Tuning a nanobody against ClpS, side chain by side chain

The nanobody in this post covers a mostly helical surface of ClpS, the ATP-dependent Clp protease adapter protein, here from Actinomycetes. The patch mixes charged residues with small hydrophobic side chains and aromatic rings. Every complex described is a computed model, and every binding outcome is a prediction drawn from such models rather than a measurement.

The target sequence: MTAESAPGTRSQAQVLERPQTTRRWCTVVHDDPVNTMSYVTWVFRSYFGFSKAVARARMLEVHTRGRAVVSRGARERMEVDVAAMHSYGLRATLEPLGADGEPGSDPAGAGA

The starting nanobody: EVQLVESGGGVVQPGGSLRLSCAASGFTIGRYFMYWYRQAAGIERELIASINTEGITNYVDSVKGRFTISRDNSENTMYLQMNSLRAEDTGLYYCAAIDHSASPRDRVLYWGQGTLVTVSS

Predicted starting complex, target first:
Amino acid sequence: MTAESAPGTRSQAQVLERPQTTRRWCTVVHDDPVNTMSYVTWVFRSYFGFSKAVARARMLEVHTRGRAVVSRGARERMEVDVAAMHSYGLRATLEPLGADGEPGSDPAGAGA
Amino acid sequence: EVQLVESGGGVVQPGGSLRLSCAASGFTIGRYFMYWYRQAAGIERELIASINTEGITNYVDSVKGRFTISRDNSENTMYLQMNSLRAEDTGLYYCAAIDHSASPRDRVLYWGQGTLVTVSS
Repeated sequence: MTAESAPGTRSQAQVLERPQTTRRWCTVVHDDPVNTMSYVTWVFRSYFGFSKAVARARMLEVHTRGRAVVSRGARERMEVDVAAMHSYGLRATLEPLGADGEPGSDPAGAGA
Repeated sequence: EVQLVESGGGVVQPGGSLRLSCAASGFTIGRYFMYWYRQAAGIERELIASINTEGITNYVDSVKGRFTISRDNSENTMYLQMNSLRAEDTGLYYCAAIDHSASPRDRVLYWGQGTLVTVSS
């Protein structure tokens, strides 16, 4: 006798309520002339919980390429992340993700 | 248990004002980043205003200068003062909160149920 009834009852009421907007989004931090590399690295570690290596890599991407993706997910959560970056004094934008999971690529869910 | 309950929505004419309230229970709002979102019919919810634990506020351009987010820690309540209301401000308004002091992996975005604002002549 397999016991399977209990594991499936935990959150069934919420799983089926799917809005039509499952589009993925991202938070993009842009280079700016004011904030130091060490400050940006500290923000990435403190807010996103990145390791030293990951935080430095994202900061270097901002510095050398002008921008870096720092988080991906649902629109509402990315709006929170963008607002947090603004409260730290960083330049940040909310951008939709393309089919490859990157901003500015071919749209998978264009039409917003 | 964390709960957010919005109130203060209603019907108002263009140019009018409303003040929305977001009463919090189960946590102290001073430790949380707090947000107002708006959802018009047929559109995804959008963030319109935020206030962090330091009191720093941010607004989207469409509401800047007309809406003011604030909080009253003694009432454990956040507010959105909406002035110079326009028809495009019609929608369901949600408050939301996240515990910034929690570790990044444990942060949960909590939502209220929404309060309806209708701006019509």

On ClpS, the site combines a helical stretch from R75 to Y88 with a short segment from S46 to G49. The nanobody meets it with its framework and its three binding loops, CDR1, CDR2 and CDR3. Each step mutates the best nanobody so far, called the parent, and is judged against it.

What does R107D do? In the binder's CDR3, R107 hydrogen bonds to the backbone of target Y47. Aspartate is shorter and opposite in charge.

Result: Predicted binding is weaker, and the parent stays. The variant has no reliable pose, but a likely cause is that aspartate cannot donate a hydrogen bond to a backbone carbonyl as arginine can.

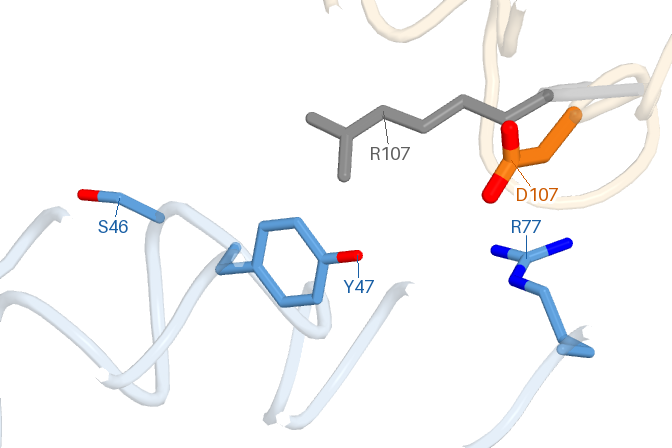
R107D near target S46, Y47 and R77, with the old side chain gray, the new one orange and target residues blue. Throughout, dashed lines are the polar contacts of just the one model drawn; the text goes by what most predictions agree on, which may be fewer bonds.

How about E54V+H100R? E54 in CDR2 has no lasting contact with ClpS, while H100 in CDR3 rests against target Y47 and hydrogen bonds to target Y88.

Result: The pair weakens predicted binding and is dropped. Its placement on the target is uncertain. A long, charged arginine may fit poorly beside the tyrosines, though E54V could also be responsible.

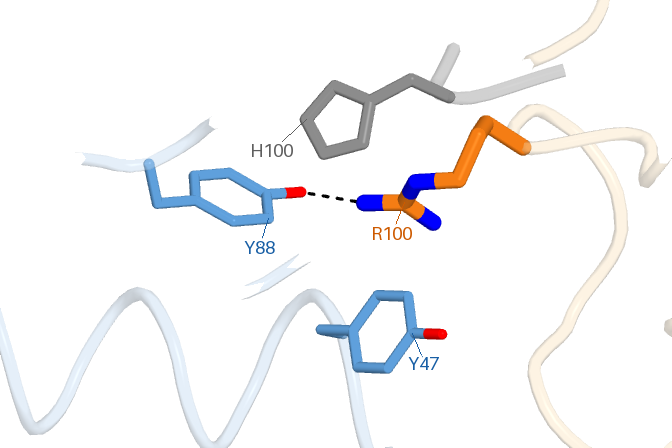
H100R beside target Y47 and Y88.

What happens with N58H? This puts a ring in place of a CDR2 asparagine that only grazes target A83, H86 and S87.

Result: Binding is predicted to be weaker, so N58 remains. No dependable pose emerges, and one guess is that histidine's shape suits this spot beside the helix less well than an amide's.

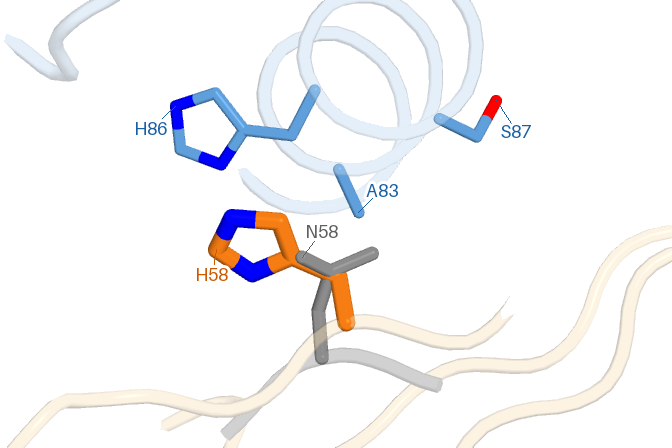
N58H with target A83, H86 and S87.

What comes of R31D+H100M? R31 in CDR1 makes no regular target contact, and binder H100 lies against target Y47 while hydrogen bonding to Y88.

Result: Predicted binding is stronger, and both mutations enter the parent. M100 keeps the packing against Y47 without the bond to Y88. The nanobody shifts, bringing its F33 against target Y47 and A84. Flexible, nonpolar methionine may let the loops settle onto this aromatic patch, but the charge reversal at position 31 could matter too.

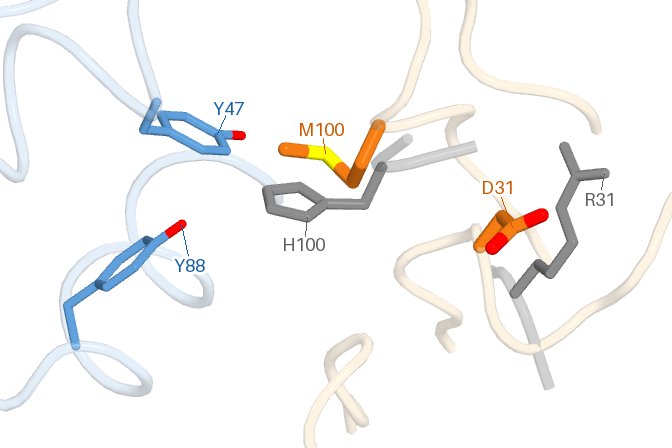
H100M and R31D, shown with target Y47 and Y88.

How does R107W+L109I fare? Binder R107 now hydrogen bonds to the backbone of target Y47 and, through its own backbone, to target R77. Nearby in CDR3, L109 leans on target V80.

Result: Predicted binding is much weaker, and neither mutation is kept. The model finds no convincing pose. Tryptophan probably cannot reproduce arginine's flexible reach to the backbone, although the isoleucine may add to the loss.

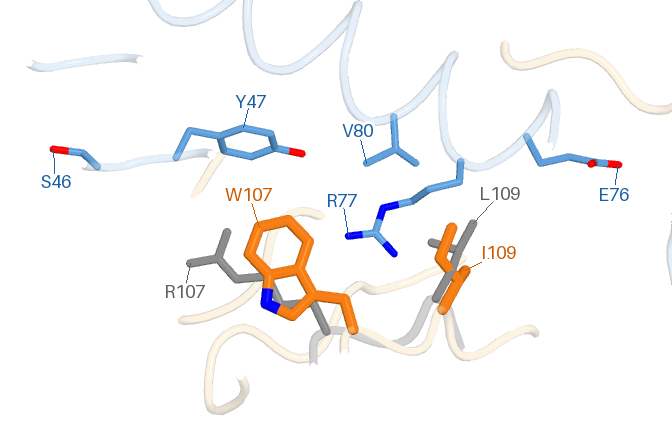
R107W+L109I among target S46, Y47, E76, R77 and V80.

And I56L+L109N? In CDR2, I56 sits against target S87, while binder L109 covers target V80.

Result: This variant is expected to bind far more weakly and is discarded. It lacks a trustworthy pose. Putting a polar amide against valine plausibly spoils a hydrophobic contact, but the reshaped side chain at position 56 cannot be cleared of blame.

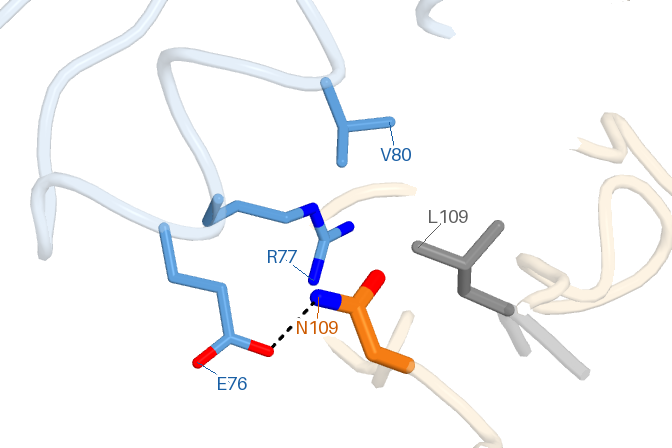
L109N next to target E76, R77 and V80.

What follows from I56T+R107Q? Threonine replaces the isoleucine touching target S87, and glutamine replaces the arginine bonded to target Y47 and R77.

Result: Computed binding is much weaker, with no settled pose, and the parent stands. Threonine offers less nonpolar surface, and glutamine has less reach and no charge, so either could be costly.

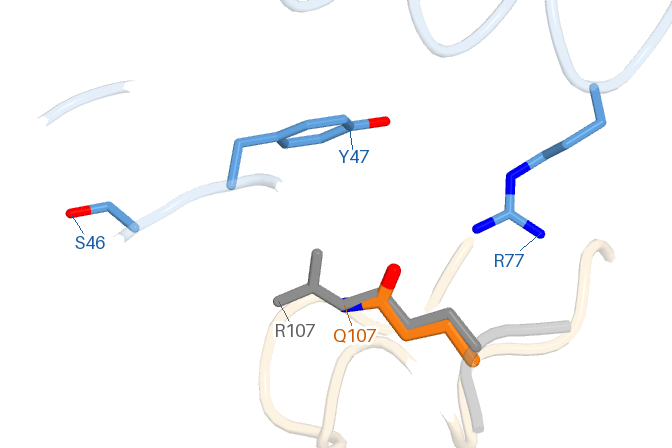
The R107Q part of the pair, near target S46, Y47 and R77.

What does R107Q do alone? The binder keeps I56, and only the residue linked to target Y47 and R77 changes.

Result: The single mutation also makes predicted binding much weaker, leaves the pose uncertain and is rejected. A large loss therefore does not require I56T. Glutamine can donate hydrogen bonds, which suggests that arginine's length, charge or geometry matters as well.

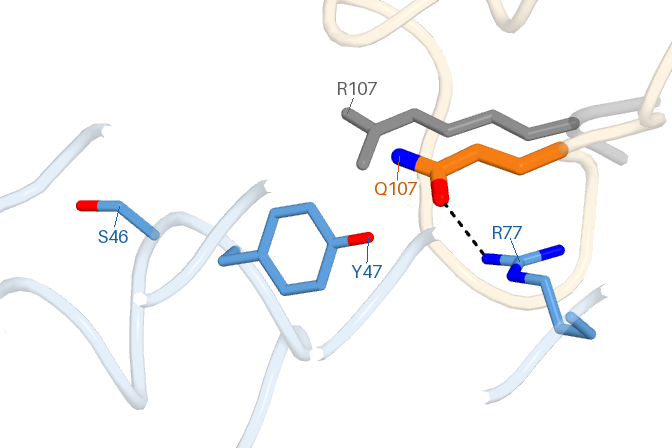
R107Q alone, with target S46, Y47 and R77.

Where does N58L+L109I lead? Binder N58 brushes target A83, H86 and S87, and binder L109 contacts target V80.

Result: Predicted binding weakens, so the parent is unchanged. In a shifted pose, L58 lies against target H86 and S87, and I109 against target R77 and V80. The added contacts do not explain the loss. Removing the amide or stiffening position 109 with a beta-branched side chain might.

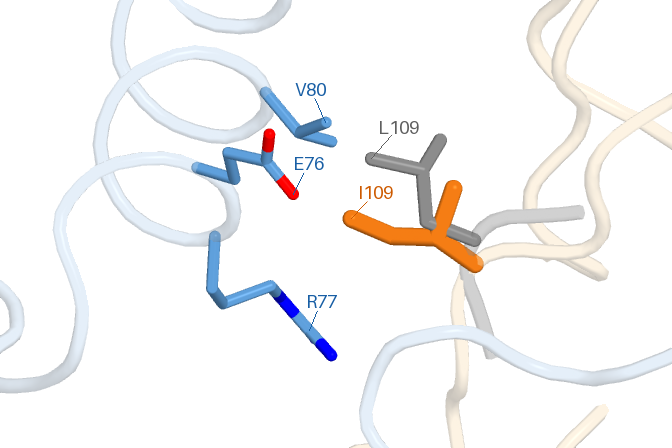
L109I beside target E76, R77 and V80.

What is the effect of I29F? It puts an aromatic ring at a CDR1 position with no persistent target contact.

Result: Stronger predicted binding carries I29F into the parent. F29 makes no steady contact either, while the pose shifts and binder F33 loses its contact with target A84. The interface offers no clear explanation, though the ring may alter how CDR1 packs against the nanobody's body.

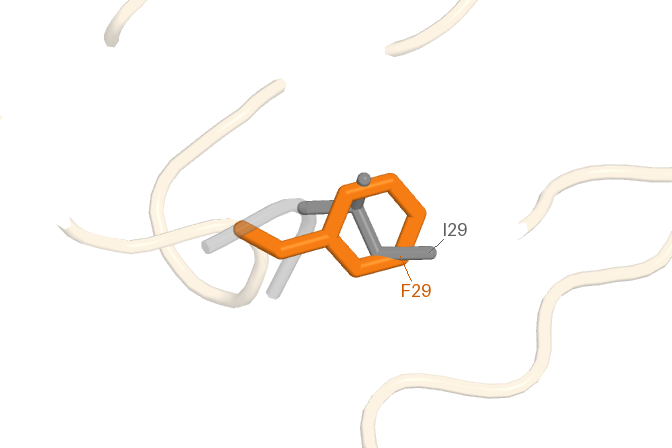
I29F, with no target residue close enough to draw.

What about R107E+Y110Q? Binder R107 still bonds to target Y47 and R77, whereas Y110, also in CDR3, has no stable partner on ClpS.

Result: The prediction is for much weaker binding, without a credible pose, and the pair is set aside. Glutamate cannot donate arginine's side-chain hydrogen bond, in keeping with the other losses at this position. The share due to Y110Q is unknown.

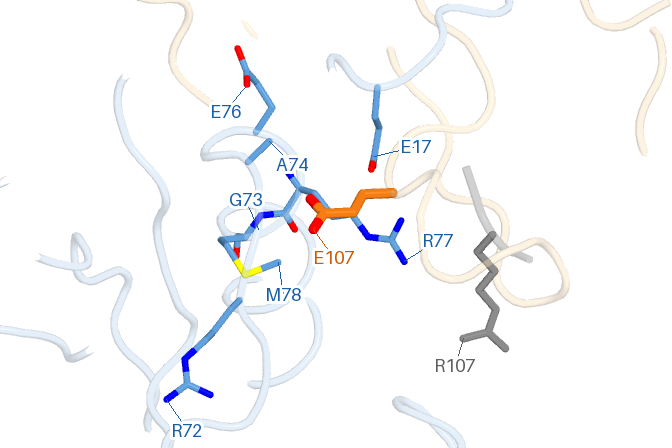
R107E overlaid on the parent's pose, with target residues including E76, R77 and M78.

How does D31R+N58Y play out? Binder D31, which has no steady target contact, returns to arginine. Binder N58, now resting against target H86, becomes tyrosine.

Result: Modeled binding is far weaker, and both mutations are dropped. Y58 touches target A83 and H86, and R31 still has no regular partner. As the pose shifts, binder F33 regains target A84 and binder R45 gains a salt bridge to target E76. These gains do not account for the outcome, which may reflect bulk at position 58, the restored positive charge, or both.

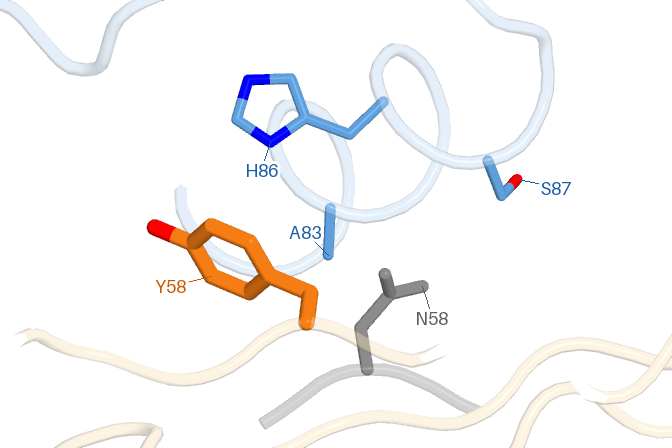
N58Y alongside target A83, H86 and S87.

What does F33W+V108R change? F33 in CDR1 packs against target Y47, and V108 in CDR3 has no consistent contact.

Result: Predicted binding is much stronger, and this becomes the parent. W33 spans target Y47, A84 and Y88, and in the adjusted pose binder N58 gains a hydrogen bond to target S87. R108 makes no steady contact. Fuller coverage of the patch by the larger ring is an appealing explanation, but neither mutation is tested alone.

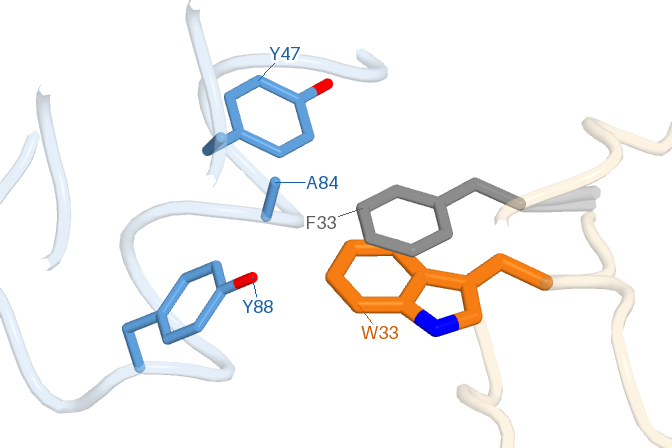
F33W with target Y47, A84 and Y88.

What happens with Y32F? It removes the hydroxyl from a CDR1 tyrosine that does not regularly touch ClpS.

Result: Predicted binding is about the same, and the parent keeps Y32. F32 has no lasting contact either, so the hydroxyl probably contributes little.

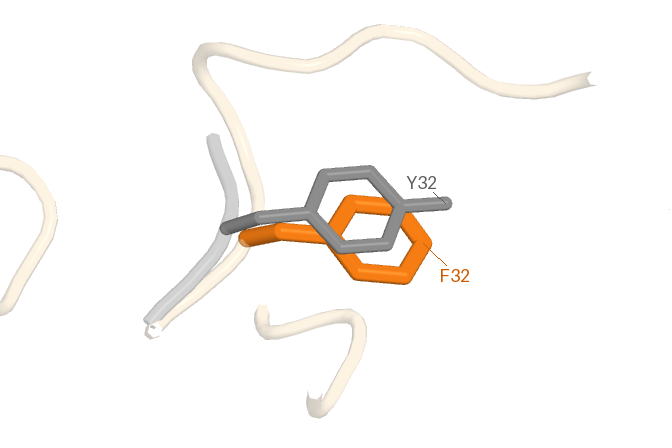
Y32F, with no target residue near enough to show.

How does N58S fare? Binder N58 now hydrogen bonds to target S87 and the backbone of target A83. Serine is also polar, but shorter.

Result: Much weaker binding is predicted, and N58 stays. S58 merely skims target H86, and the hydrogen bonds are gone. Together with the histidine, leucine and tyrosine variants, this suggests that asparagine offers a particular match of size and polarity.

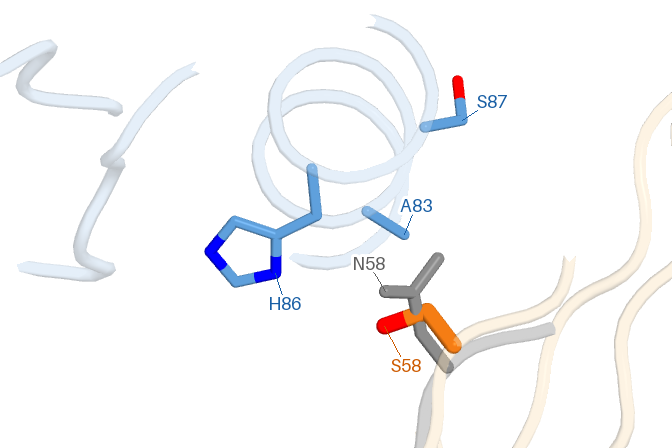
N58S near target A83, H86 and S87.

What comes of W33Y+Y35L? In CDR1, W33 covers target Y47, A84 and Y88, and Y35 presses on target V80.

Result: Predicted binding becomes far weaker, and the parent is retained. The pose moves, Y33 touches only target A83, and L35 has no steady contact. Binder N58 also loses its bonds to target A83 and S87. The smaller side chains seem to unseat the neighboring loop, though their separate effects are unknown.

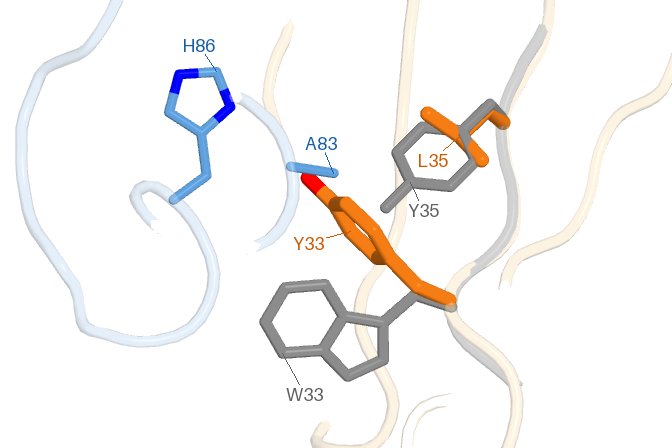
W33Y+Y35L, shown with target A83 and H86.

And S103G? This removes the side chain from a CDR3 serine with no sustained target contact.

Result: Predicted binding is essentially unchanged, so S103 remains. Glycine gains no contact, and the loop appears to tolerate the added flexibility.

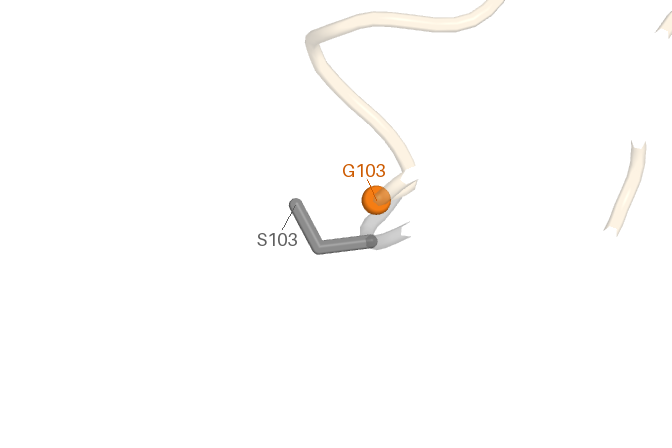
S103G, with no target residue within drawing range.

The best design overall carries I29F+R31D+F33W+H100M+V108R. It is predicted to bind much more strongly than the starting nanobody, and its interface is modeled with confidence.

The final sequence: EVQLVESGGGVVQPGGSLRLSCAASGFTFGDYWMYWYRQAAGIERELIASINTEGITNYVDSVKGRFTISRDNSENTMYLQMNSLRAEDTGLYYCAAIDMSASPRDRRLYWGQGTLVTVSS

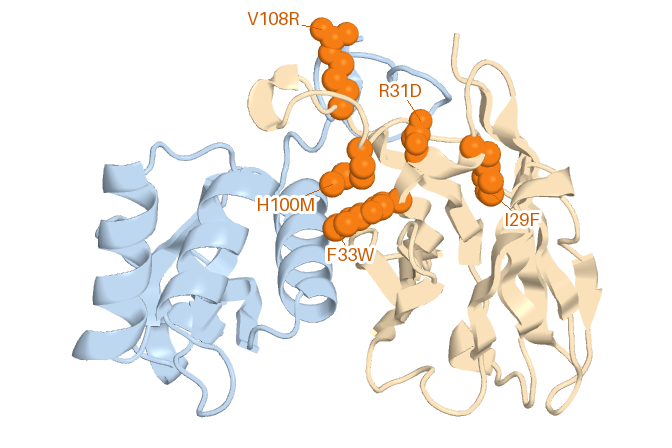
The final complex, with ClpS pale blue, the nanobody pale orange and side chains that differ from the start as orange spheres.

So what does ClpS want from a binder? Over target Y47, A84 and Y88, the predictions favor broad, largely nonpolar cover: tryptophan at binder position 33, with methionine at 100 against Y47, though each arrives with a partner mutation. Binder P104 extends that cover to target F48 and G49, while binder Y35, I98 and L109 surround target V80 with aromatic and aliphatic side chains.

They also favor specific polar residues. Arginine at binder position 107 reaches the backbone of target Y47, and asparagine at 58 bonds to target A83 and S87, with binder I56 packed alongside. At the charged end of the helix, framework E44 and R45 pair with target R75 and E76, framework Y37 and W111 also meet E76, and framework L47 meets target E79. No step tests these framework contacts.

The predictions argue against replacing binder R107 or N58 and against shrinking positions 33 and 35 together. More tentatively, they disfavor arginine at 100 and a polar residue at 109. Positions without steady contacts still deserve attention, since Y32F and S103G make little difference while I29F strengthens predicted binding.